Engineer: The surface this antibody Fv covers is mostly helical, with exposed hydrophobic side chains, many acidic ones and an adjoining loop. It belongs to a Colicin D immunity protein domain-containing protein from Nocardiaceae.

The target sequence is MTKHQISVEAMLSQYRELIEAFVQEEISADDFETNFIRIFTNDKSQMPGSEFIILENLFFDVGDYVSDPVLRDSPEDLSGEQLRERAAVTYSKLFGLE

The starting design is VH: QVQLQQSDAELVKPGASVKISCKASGYTLTKKALHWVKQKPEQGLEWIGYIDPKYDVIKYNEKFKGKATLTADKSSSTAYMQLNSLTSEDSAVYFCKMHKPGYWGQGTTLTVSS VL: DIVMTQSQKFMSTSLGNRVSVTCKASQNIEDNLAWFQQKPGQSPKTLIYSASNRHSGVPDRFTGSGSGTDFTLTINNVQSEDLAEYFCQQYYVPPYTFGGGTKLEIK

Predicted starting complex, target first:
Amino acid sequence: MTKHQISVEAMLSQYRELIEAFVQEEISADDFETNFIRIFTNDKSQMPGSEFIILENLFFDVGDYVSDPVLRDSPEDLSGEQLRERAAVTYSKLFGLE
Amino acid sequence: QVQLQQSDAELVKPGASVKISCKASGYTLTKKALHWVKQKPEQGLEWIGYIDPKYDVIKYNEKFKGKATLTADKSSSTAYMQLNSLTSEDSAVYFCKMHKPGYWGQGTTLTVSS
Amino acid sequence: DIVMTQSQKFMSTSLGNRVSVTCKASQNIEDNLAWFQQKPGQSPKTLIYSASNRHSGVPDRFTGSGSGTDFTLTINNVQSEDLAEYFCQQYYVPPYTFGGGTKLEIK
């Protein structure tokens, strides 16, 4: 593996279990939001590239998540199930090609 | 209807600082990240960075670290970009842009002249 | 930094024609490319994202194609309101860089 690939794997290793647990319905969307944001905002190993963009796009999807259905007032707002679908696509892009 | 209203054009001297505002209306500022973009006359656009007021996340293009400072005031639904130590290279039109949906502010023209 | 090159700064066409604006990336960016339209005196407007997906409300005469390093925005049946400058942007790797622009004129 190249130095870049090793650094990308270090970055991705912080997210794999969390995203997988959310996709498999082992944690709630609220728990996913809290833990994903904590990791993303404290991530010292972020590496430029398509993998980071995939994670950053999920960060923006988390930003669109609105837990209370009554407060969803925009077509861009996501339910917990819609966020899970976005996380599943993310998981496939990052980890599902093996 | 969602609108991003930017502050008026600025004419400033080299070495000064300026703070450009971007006020969201018809929309809650803290719901979406905002990007800032620089456009010089007859040139392309440059990405400066984004601020996400919901999660207090700020990301800068390395070129603009130390030049630009992004902030937001949630109570007034206004985002700000401060530019420091101005030179003629900072003369440009500056846009704020919502991450999603892709609404743009009308632009703020900054002229730095001696 | 990834350099985005739009080799044609100016293009001229007639109403109803088909025109193609090209954009080249200095390295593989997969499909992480957007196209923007900027009319004189106005702010940019998003046309295309992910190389080929039209943004909401964009007429279907605008199409995007390409992947990797070579990208094309095609405008079919050019209308008078298409008089604008067109920019590509990569969002593969920060800083998210833009092409230099292509000004489309209607003669």
């Amino acid at each position: 593996m190249t130095k870049h690939q090793i650094s990308v794997e270090a970055m991705l290793s912080q997210y794999r279990e969390l995203i997988e647990a959310f996709v498999q319905e082992e944690i709630s969307a609220d728990d996913f939001e809290t833990n994903f944001i904590r990791i993303f905002t404290n991530d010292k190993s972020q590496m430029p590239g398509s993998e980071f963009i995939i994670l950053e796009n999920l960060f923006f999807d988390v930003g669109d998540y609105v837990s209370d259905p009554v407060l969803r007032d925009s077509p861009e707002d996501l339910s917990g199930e819609q966020l899970r679908e976005r996380a599943a696509v993310t998981y496939s892009k990052l980890f599902g090609l093996e | 209807q969602v609108q991003l209203q930017q502050s008026d054009a600025e004419l400033v001297k080299p070495g000064a600082s300026v703070k450009i505002s971007c006020k969201a209306s018809g929309y809650t500022l803290t719901k979406k990240a905002l990007h800032w973009v620089k456009q010089k006359p007859e040139q392309g656009l440059e990405w400066i960075g984004y601020i996400d007021p919901k999660y207090d996340v700020i990301k800068y293009n390395e070129k603009f670290k130390g030049k630009a400072t992004l902030t937001a005031d949630k109570s007034s639904s206004t985002a700000y970009m401060q530019l420091n130590s101005l030179t003629s290279e900072d003369s440009a039109v500056y846009f704020c842009k919502m991450h999603k949906p892709g609404y743009w502010g009308q632009g703020t023209t900054l002229t730095v002249s001696s | 930094d990834i350099v985005m090159t739009q080799s044609q700064k100016f293009m001229s066409t007639s109403l109803g024609n088909r025109v193609s604006v090209t954009c080249k990336a200095s390295q593989n960016i997969e499909d992480n490319l957007a196209w923007f339209q900027q009319k004189p005196g106005q702010s940019p407007k998003t046309l295309i994202y992910s190389a080929s997906n039209r943004h909401s409300g964009v007429p279907d005469r605008f199409t995007g194609s390409g992947s990797g390093t070579d990208f094309t925005l095609t405008i079919n049946n050019v209308q008078s309101e298409d008089l604008a400058e067109y920019f590509c942007q990569q969002y593969y790797v920060p800083p998210y860089t833009f092409g230099g622009g292509t000004k489309l004129e209607i003669k």

How should I read the comparisons?

Analyst: Every structure and binding outcome here is a computed prediction, not a measurement. Residues marked VH or VL are the binder's, numbered sequentially along each chain; the others are the target's.

Engineer: What comes of phenylalanine in place of VH Asp52, with lysine in place of VL Asn32?

Analyst: The predicted effect is positive, and this variant becomes the running best. In CDR-H2, VH Asp52 touches only Phe59, whereas the ring also reaches Phe60 and Gly63, although VH Ala33 loses Phe60. VL position 32 has no steady contact either way. A ring plausibly suits this hydrophobic patch better than a charge, but neither swap is tested alone.

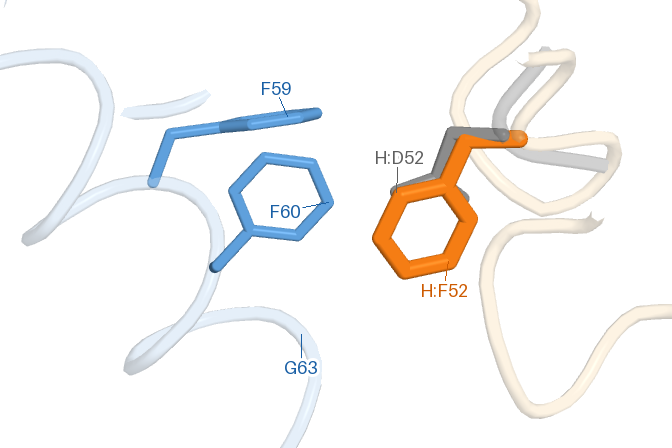
Phenylalanine in place of VH Asp52 beside Phe59, Phe60 and Gly63, with the old side chain gray, the new one orange and target residues blue. Dashes in these pictures mark polar contacts in a single prediction; the text follows the consensus of the predictions, so the two can differ.

Engineer: And tyrosine in place of VH Phe52?

Analyst: The predicted effect is neutral, so phenylalanine stays. Tyrosine keeps Phe59 and Phe60 but loses Gly63, and its hydroxyl finds no partner. Either ring seems to serve.

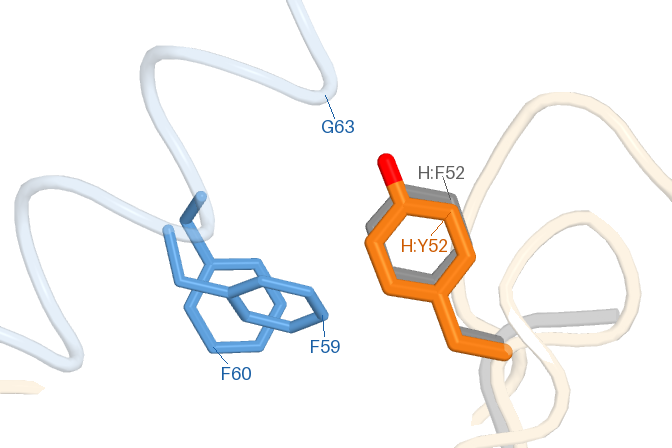
Tyrosine in place of VH Phe52, with Phe59, Phe60 and Gly63.

Engineer: What about tyrosine in place of VH Lys31, threonine in place of VH Lys32 and phenylalanine in place of VL Val93?

Analyst: Together they have a negative predicted effect and are dropped. The CDR-H1 lysines form salt bridges, VH Lys31 with Asp73 and Asp77, VH Lys32 with Asp64 and Asp77. Their replacements leave only a graze of Gly63. VL Phe93 adds the target's Phe52 to valine's contact with Ile53, and a hydrogen bond to Glu56 passes from VH Tyr50 to VL Tyr96. Losing charge beside the aspartates may hurt, but no swap is isolated.

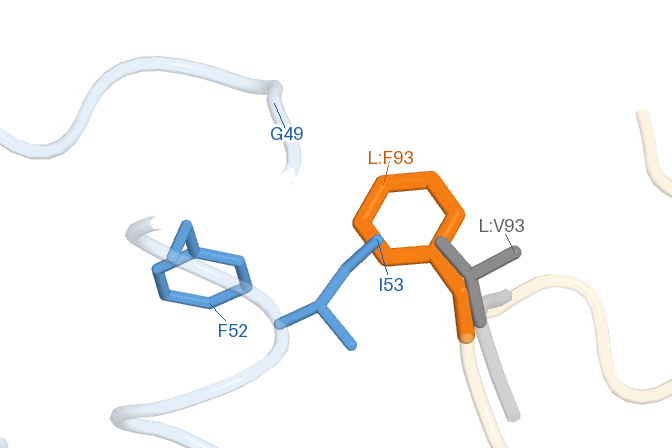
Phenylalanine in place of VL Val93, with the target's Gly49, Phe52 and Ile53.

Engineer: How does serine in place of VH Lys100 fare?

Analyst: Its predicted effect is positive, making it the running best. This CDR-H3 lysine has a salt bridge to Asp64 and rests against Glu76. Serine keeps the Glu76 contact and hydrogen-bonds to both, while VH Tyr55 loses Gly63. Despite the acidic surroundings, a short polar group appears to fit better than a long charged one.

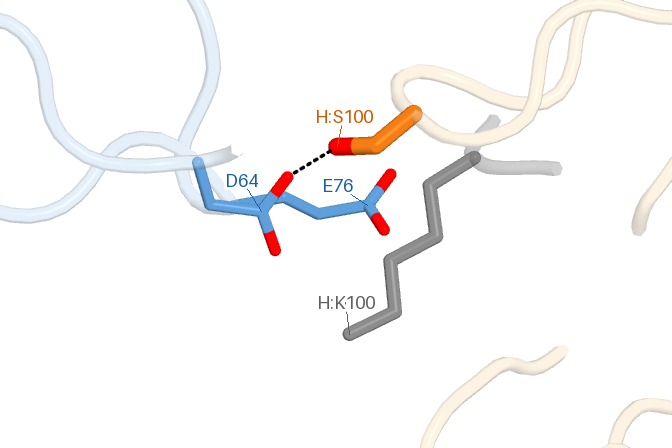
Serine in place of VH Lys100, with Asp64 and Glu76.

Engineer: Suppose there is isoleucine in place of VH Val57?

Analyst: The predicted effect is negative, and valine remains. Valine in CDR-H2 lies against Phe59. Isoleucine also reaches Phe40 and Thr41, and VH Tyr50 gains Phe59. Those added contacts do not explain the decline.

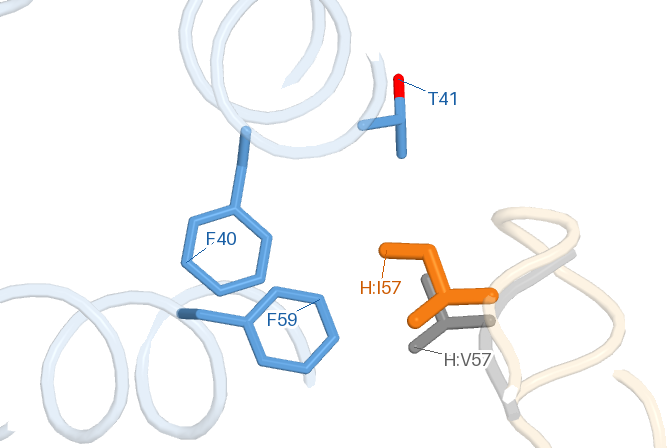
Isoleucine in place of VH Val57, with Phe40, Thr41 and Phe59.

Engineer: What does methionine in place of VL Tyr96 do?

Analyst: The predicted effect is negligible, so tyrosine is kept. Both side chains only brush Phe60 from CDR-L3, which may explain the tolerance. A backbone hydrogen bond appears between VL Tyr92 and Asn57, without evident benefit.

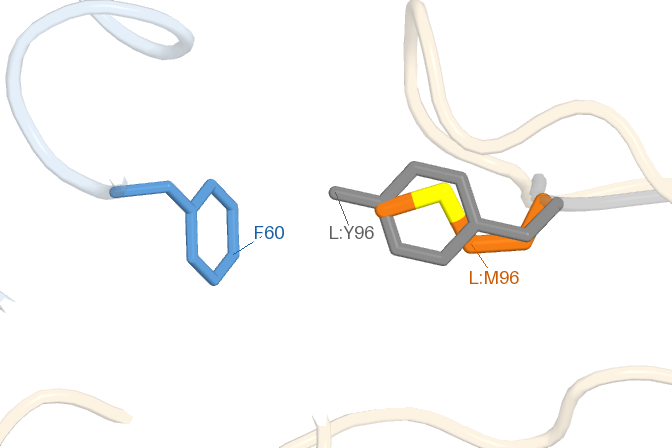
Methionine in place of VL Tyr96, with Phe60.

Engineer: And alanine in place of VH Tyr50?

Analyst: That has a negative predicted effect and is set aside. The CDR-H2 tyrosine sits against Phe60, while alanine makes no lasting contact. VH Lys59 gains a salt bridge to Glu56, but that apparently cannot make up for the lost aromatic packing.

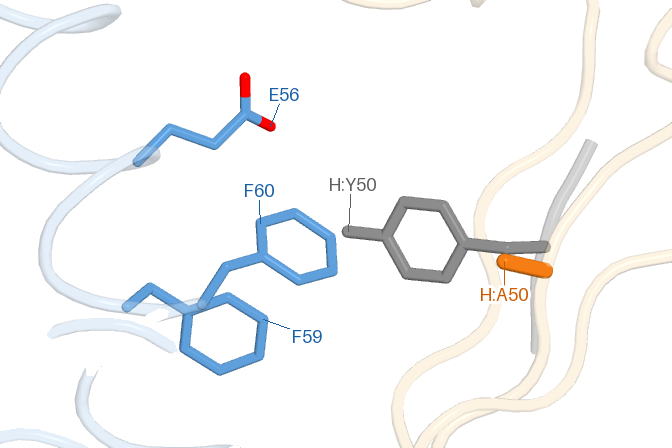
Alanine in place of VH Tyr50, with Glu56, Phe59 and Phe60.

Engineer: What happens with tryptophan in place of VL Tyr49?

Analyst: The predicted effect is negative, so the running best stands. This framework tyrosine lies against Glu76, and tryptophan adds Pro75. VH Lys31 also gains a salt bridge to Asp73, and VH Phe52 a contact with Phe60. The contacts offer no reason for the setback.

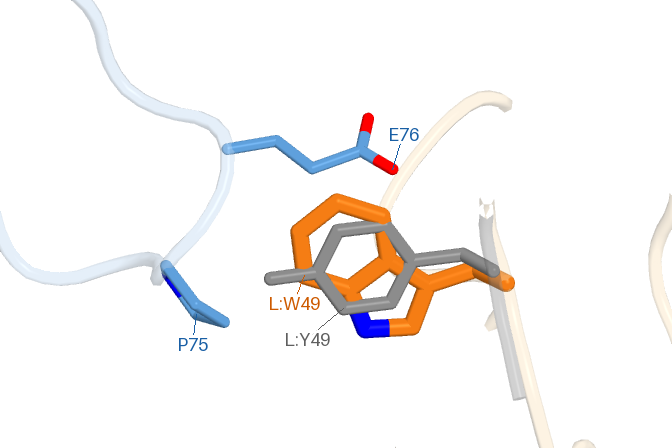
Tryptophan in place of VL Tyr49, with Pro75 and Glu76.

Engineer: How about alanine in place of VL Val93?

Analyst: The predicted effect is strongly positive, and this is now the running best. Both residues touch Ile53, and neighbouring VL Tyr92 gains the backbone hydrogen bond to Asn57. That bond also appears with VL Met96 to no advantage, so it is not a full explanation. Less bulk may let CDR-L3 settle more comfortably against the helix.

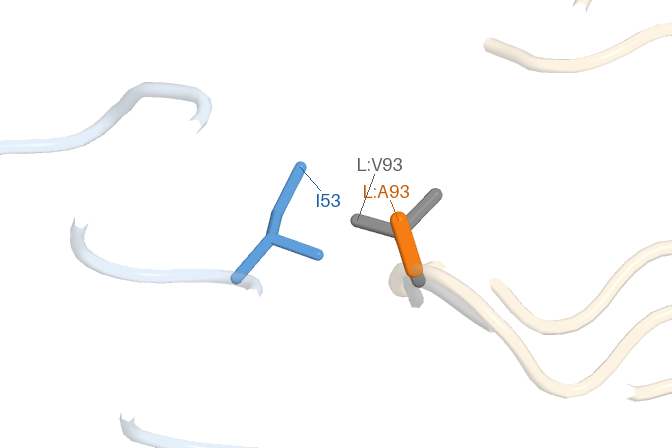
Alanine in place of VL Val93, with Ile53.

Engineer: What of threonine in place of VL Ser52, plus lysine in place of VL Asn53?

Analyst: The pair is neutral in predicted effect and is not carried forward. Neither CDR-L2 position holds a contact before or after, so the added charge has no steady partner.

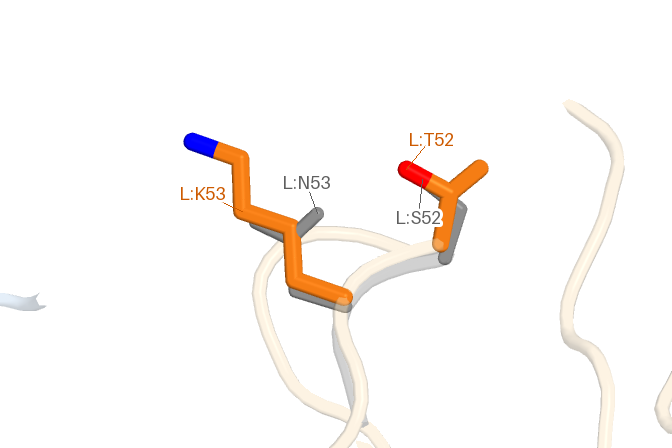
Threonine in place of VL Ser52 and lysine in place of VL Asn53, with no target residue near enough to draw.

Engineer: And aspartate in place of VH Thr28, asparagine in place of VH Ser100 and valine in place of VL Ile29?

Analyst: Their combined predicted effect is positive, and all three enter the running best. VH Ser100 at this point hydrogen-bonds only to Asp64. Asparagine bonds to Asp64, Ser74 and Asp77 and nestles against Asp64 and Glu76. The other two positions have no steady contact in either form. An amide both donates and accepts hydrogen bonds, which plausibly suits this polar site, though its share of the gain is unknown.

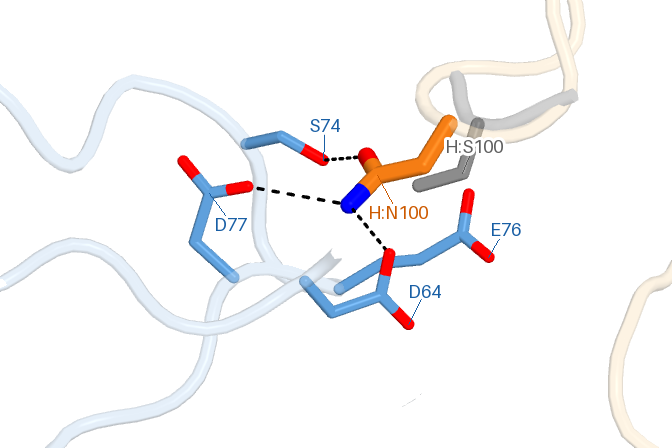
Asparagine in place of VH Ser100, with Asp64, Ser74, Glu76 and Asp77.

Engineer: What follows from serine in place of VH Pro101?

Analyst: Here the predicted effect is negative, and proline stays. Serine trades proline's contact with Ser74 for a hydrogen bond to Glu76, while VH Lys32 gains Asp64 and VH Tyr55 gains Gly63. However, VH Asn100 loses its bonds to Ser74 and Asp77 and its packing against Asp64. Proline's rigidity may hold its neighbour in position.

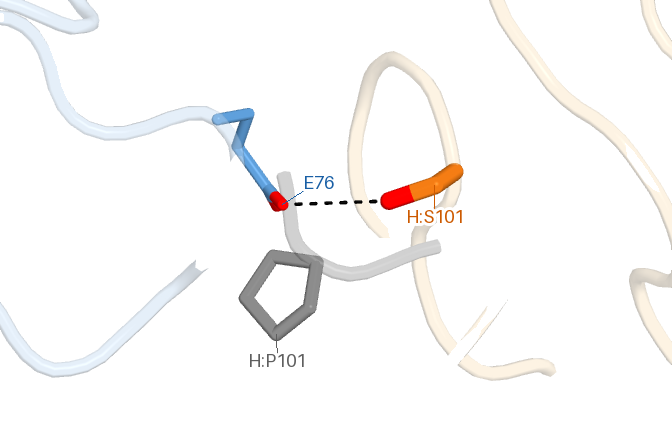
Serine in place of VH Pro101 near Glu76, with the old binder laid onto the new pose.

Engineer: How does leucine in place of VH Tyr27 compare?

Analyst: The predicted effect is essentially nil, leaving the running best unchanged. Tyrosine only grazes Asp73 from CDR-H1, and leucine has no steady contact, so there seems little to lose.

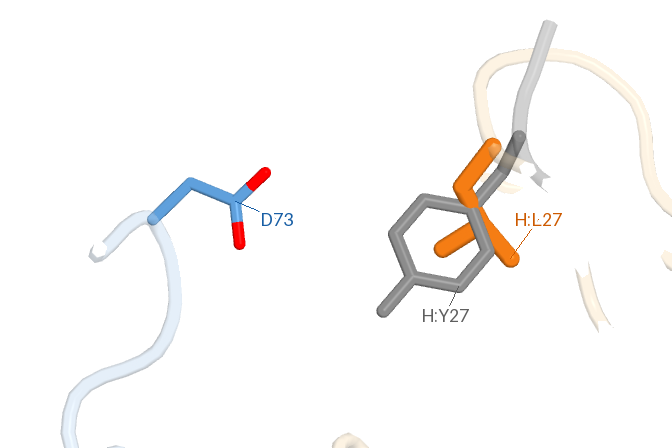
Leucine in place of VH Tyr27, with Asp73.

Engineer: What about arginine in place of VH Lys54, with proline in place of VL Tyr92?

Analyst: The predicted effect is strongly negative, and both are discarded. Arginine preserves lysine's salt bridge to Glu33. VL Tyr92 packs against Ile53 and bonds to Asn57 through its backbone, whereas proline scarcely reaches either. VH Asn100 also loses its bond to Asp77. Proline, which removes the aromatic ring and constrains the backbone, is the likelier cause, but the swaps are not separated.

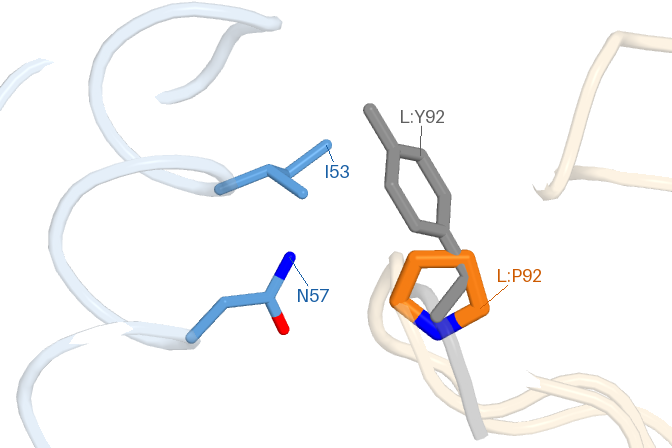
Proline in place of VL Tyr92, with Ile53 and Asn57.

Engineer: And valine in place of VH Tyr55?

Analyst: This swap has a large negative predicted effect, so tyrosine is retained. Valine still touches Ile37 and Phe59 from CDR-H2, but tyrosine's hydrogen bond to Glu33 disappears, and VH Tyr50 loses Phe59. The site seems to need both a broad hydrophobic face and a polar tip.

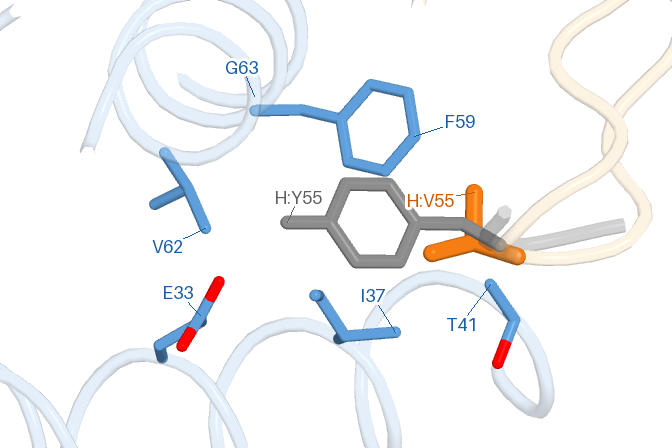
Valine in place of VH Tyr55, with Glu33, Ile37, Thr41, Phe59, Val62 and Gly63.

Engineer: Which design comes out best overall?

Analyst: The one carrying VH Asp28, Phe52 and Asn100 with VL Val29, Lys32 and Ala93. It is predicted to be far better than the start, with a confidently modelled interface.

Its sequence is VH: QVQLQQSDAELVKPGASVKISCKASGYDLTKKALHWVKQKPEQGLEWIGYIFPKYDVIKYNEKFKGKATLTADKSSSTAYMQLNSLTSEDSAVYFCKMHNPGYWGQGTTLTVSS VL: DIVMTQSQKFMSTSLGNRVSVTCKASQNVEDKLAWFQQKPGQSPKTLIYSASNRHSGVPDRFTGSGSGTDFTLTINNVQSEDLAEYFCQQYYAPPYTFGGGTKLEIK

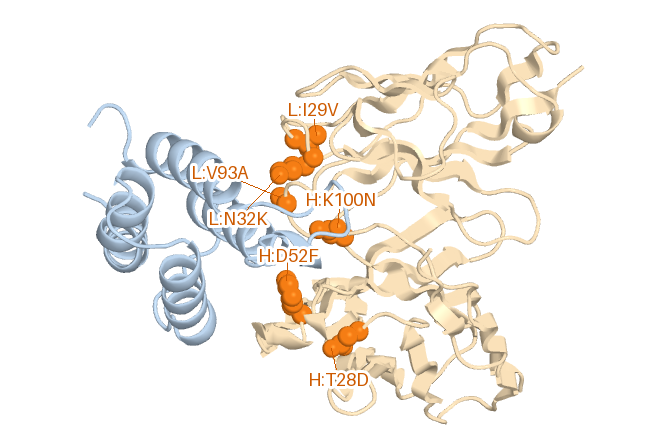
The whole final complex, target pale blue and binder pale orange, with side chains that differ from the start as orange spheres.

Engineer: So what does this target want from a binder?

Analyst: The predictions favor aromatic rings at VH 50, 52 and 55 around Phe59 and Phe60, with valine at VH 57 and tyrosine at VH 55 also bonding to Glu33. By Asp64 and the acidic loop, they favor a short, neutral hydrogen-bonding side chain at VH 100, followed by proline. At Ile53 and Asn57, they favor a small residue at VL 93 beside VL Tyr92. Salt bridges line the rim, from VH Lys32 to Asp77, VH Lys54 to Glu33 and VL Glu30 to Lys93, though none is tested alone.

They argue against trimming the tyrosines at VH 50 and 55, replacing VH Pro101, or enlarging VH 57 or VL 49 merely to touch more surface. Less certainly, they also disfavor proline at VL 92 and removing the CDR-H1 lysines.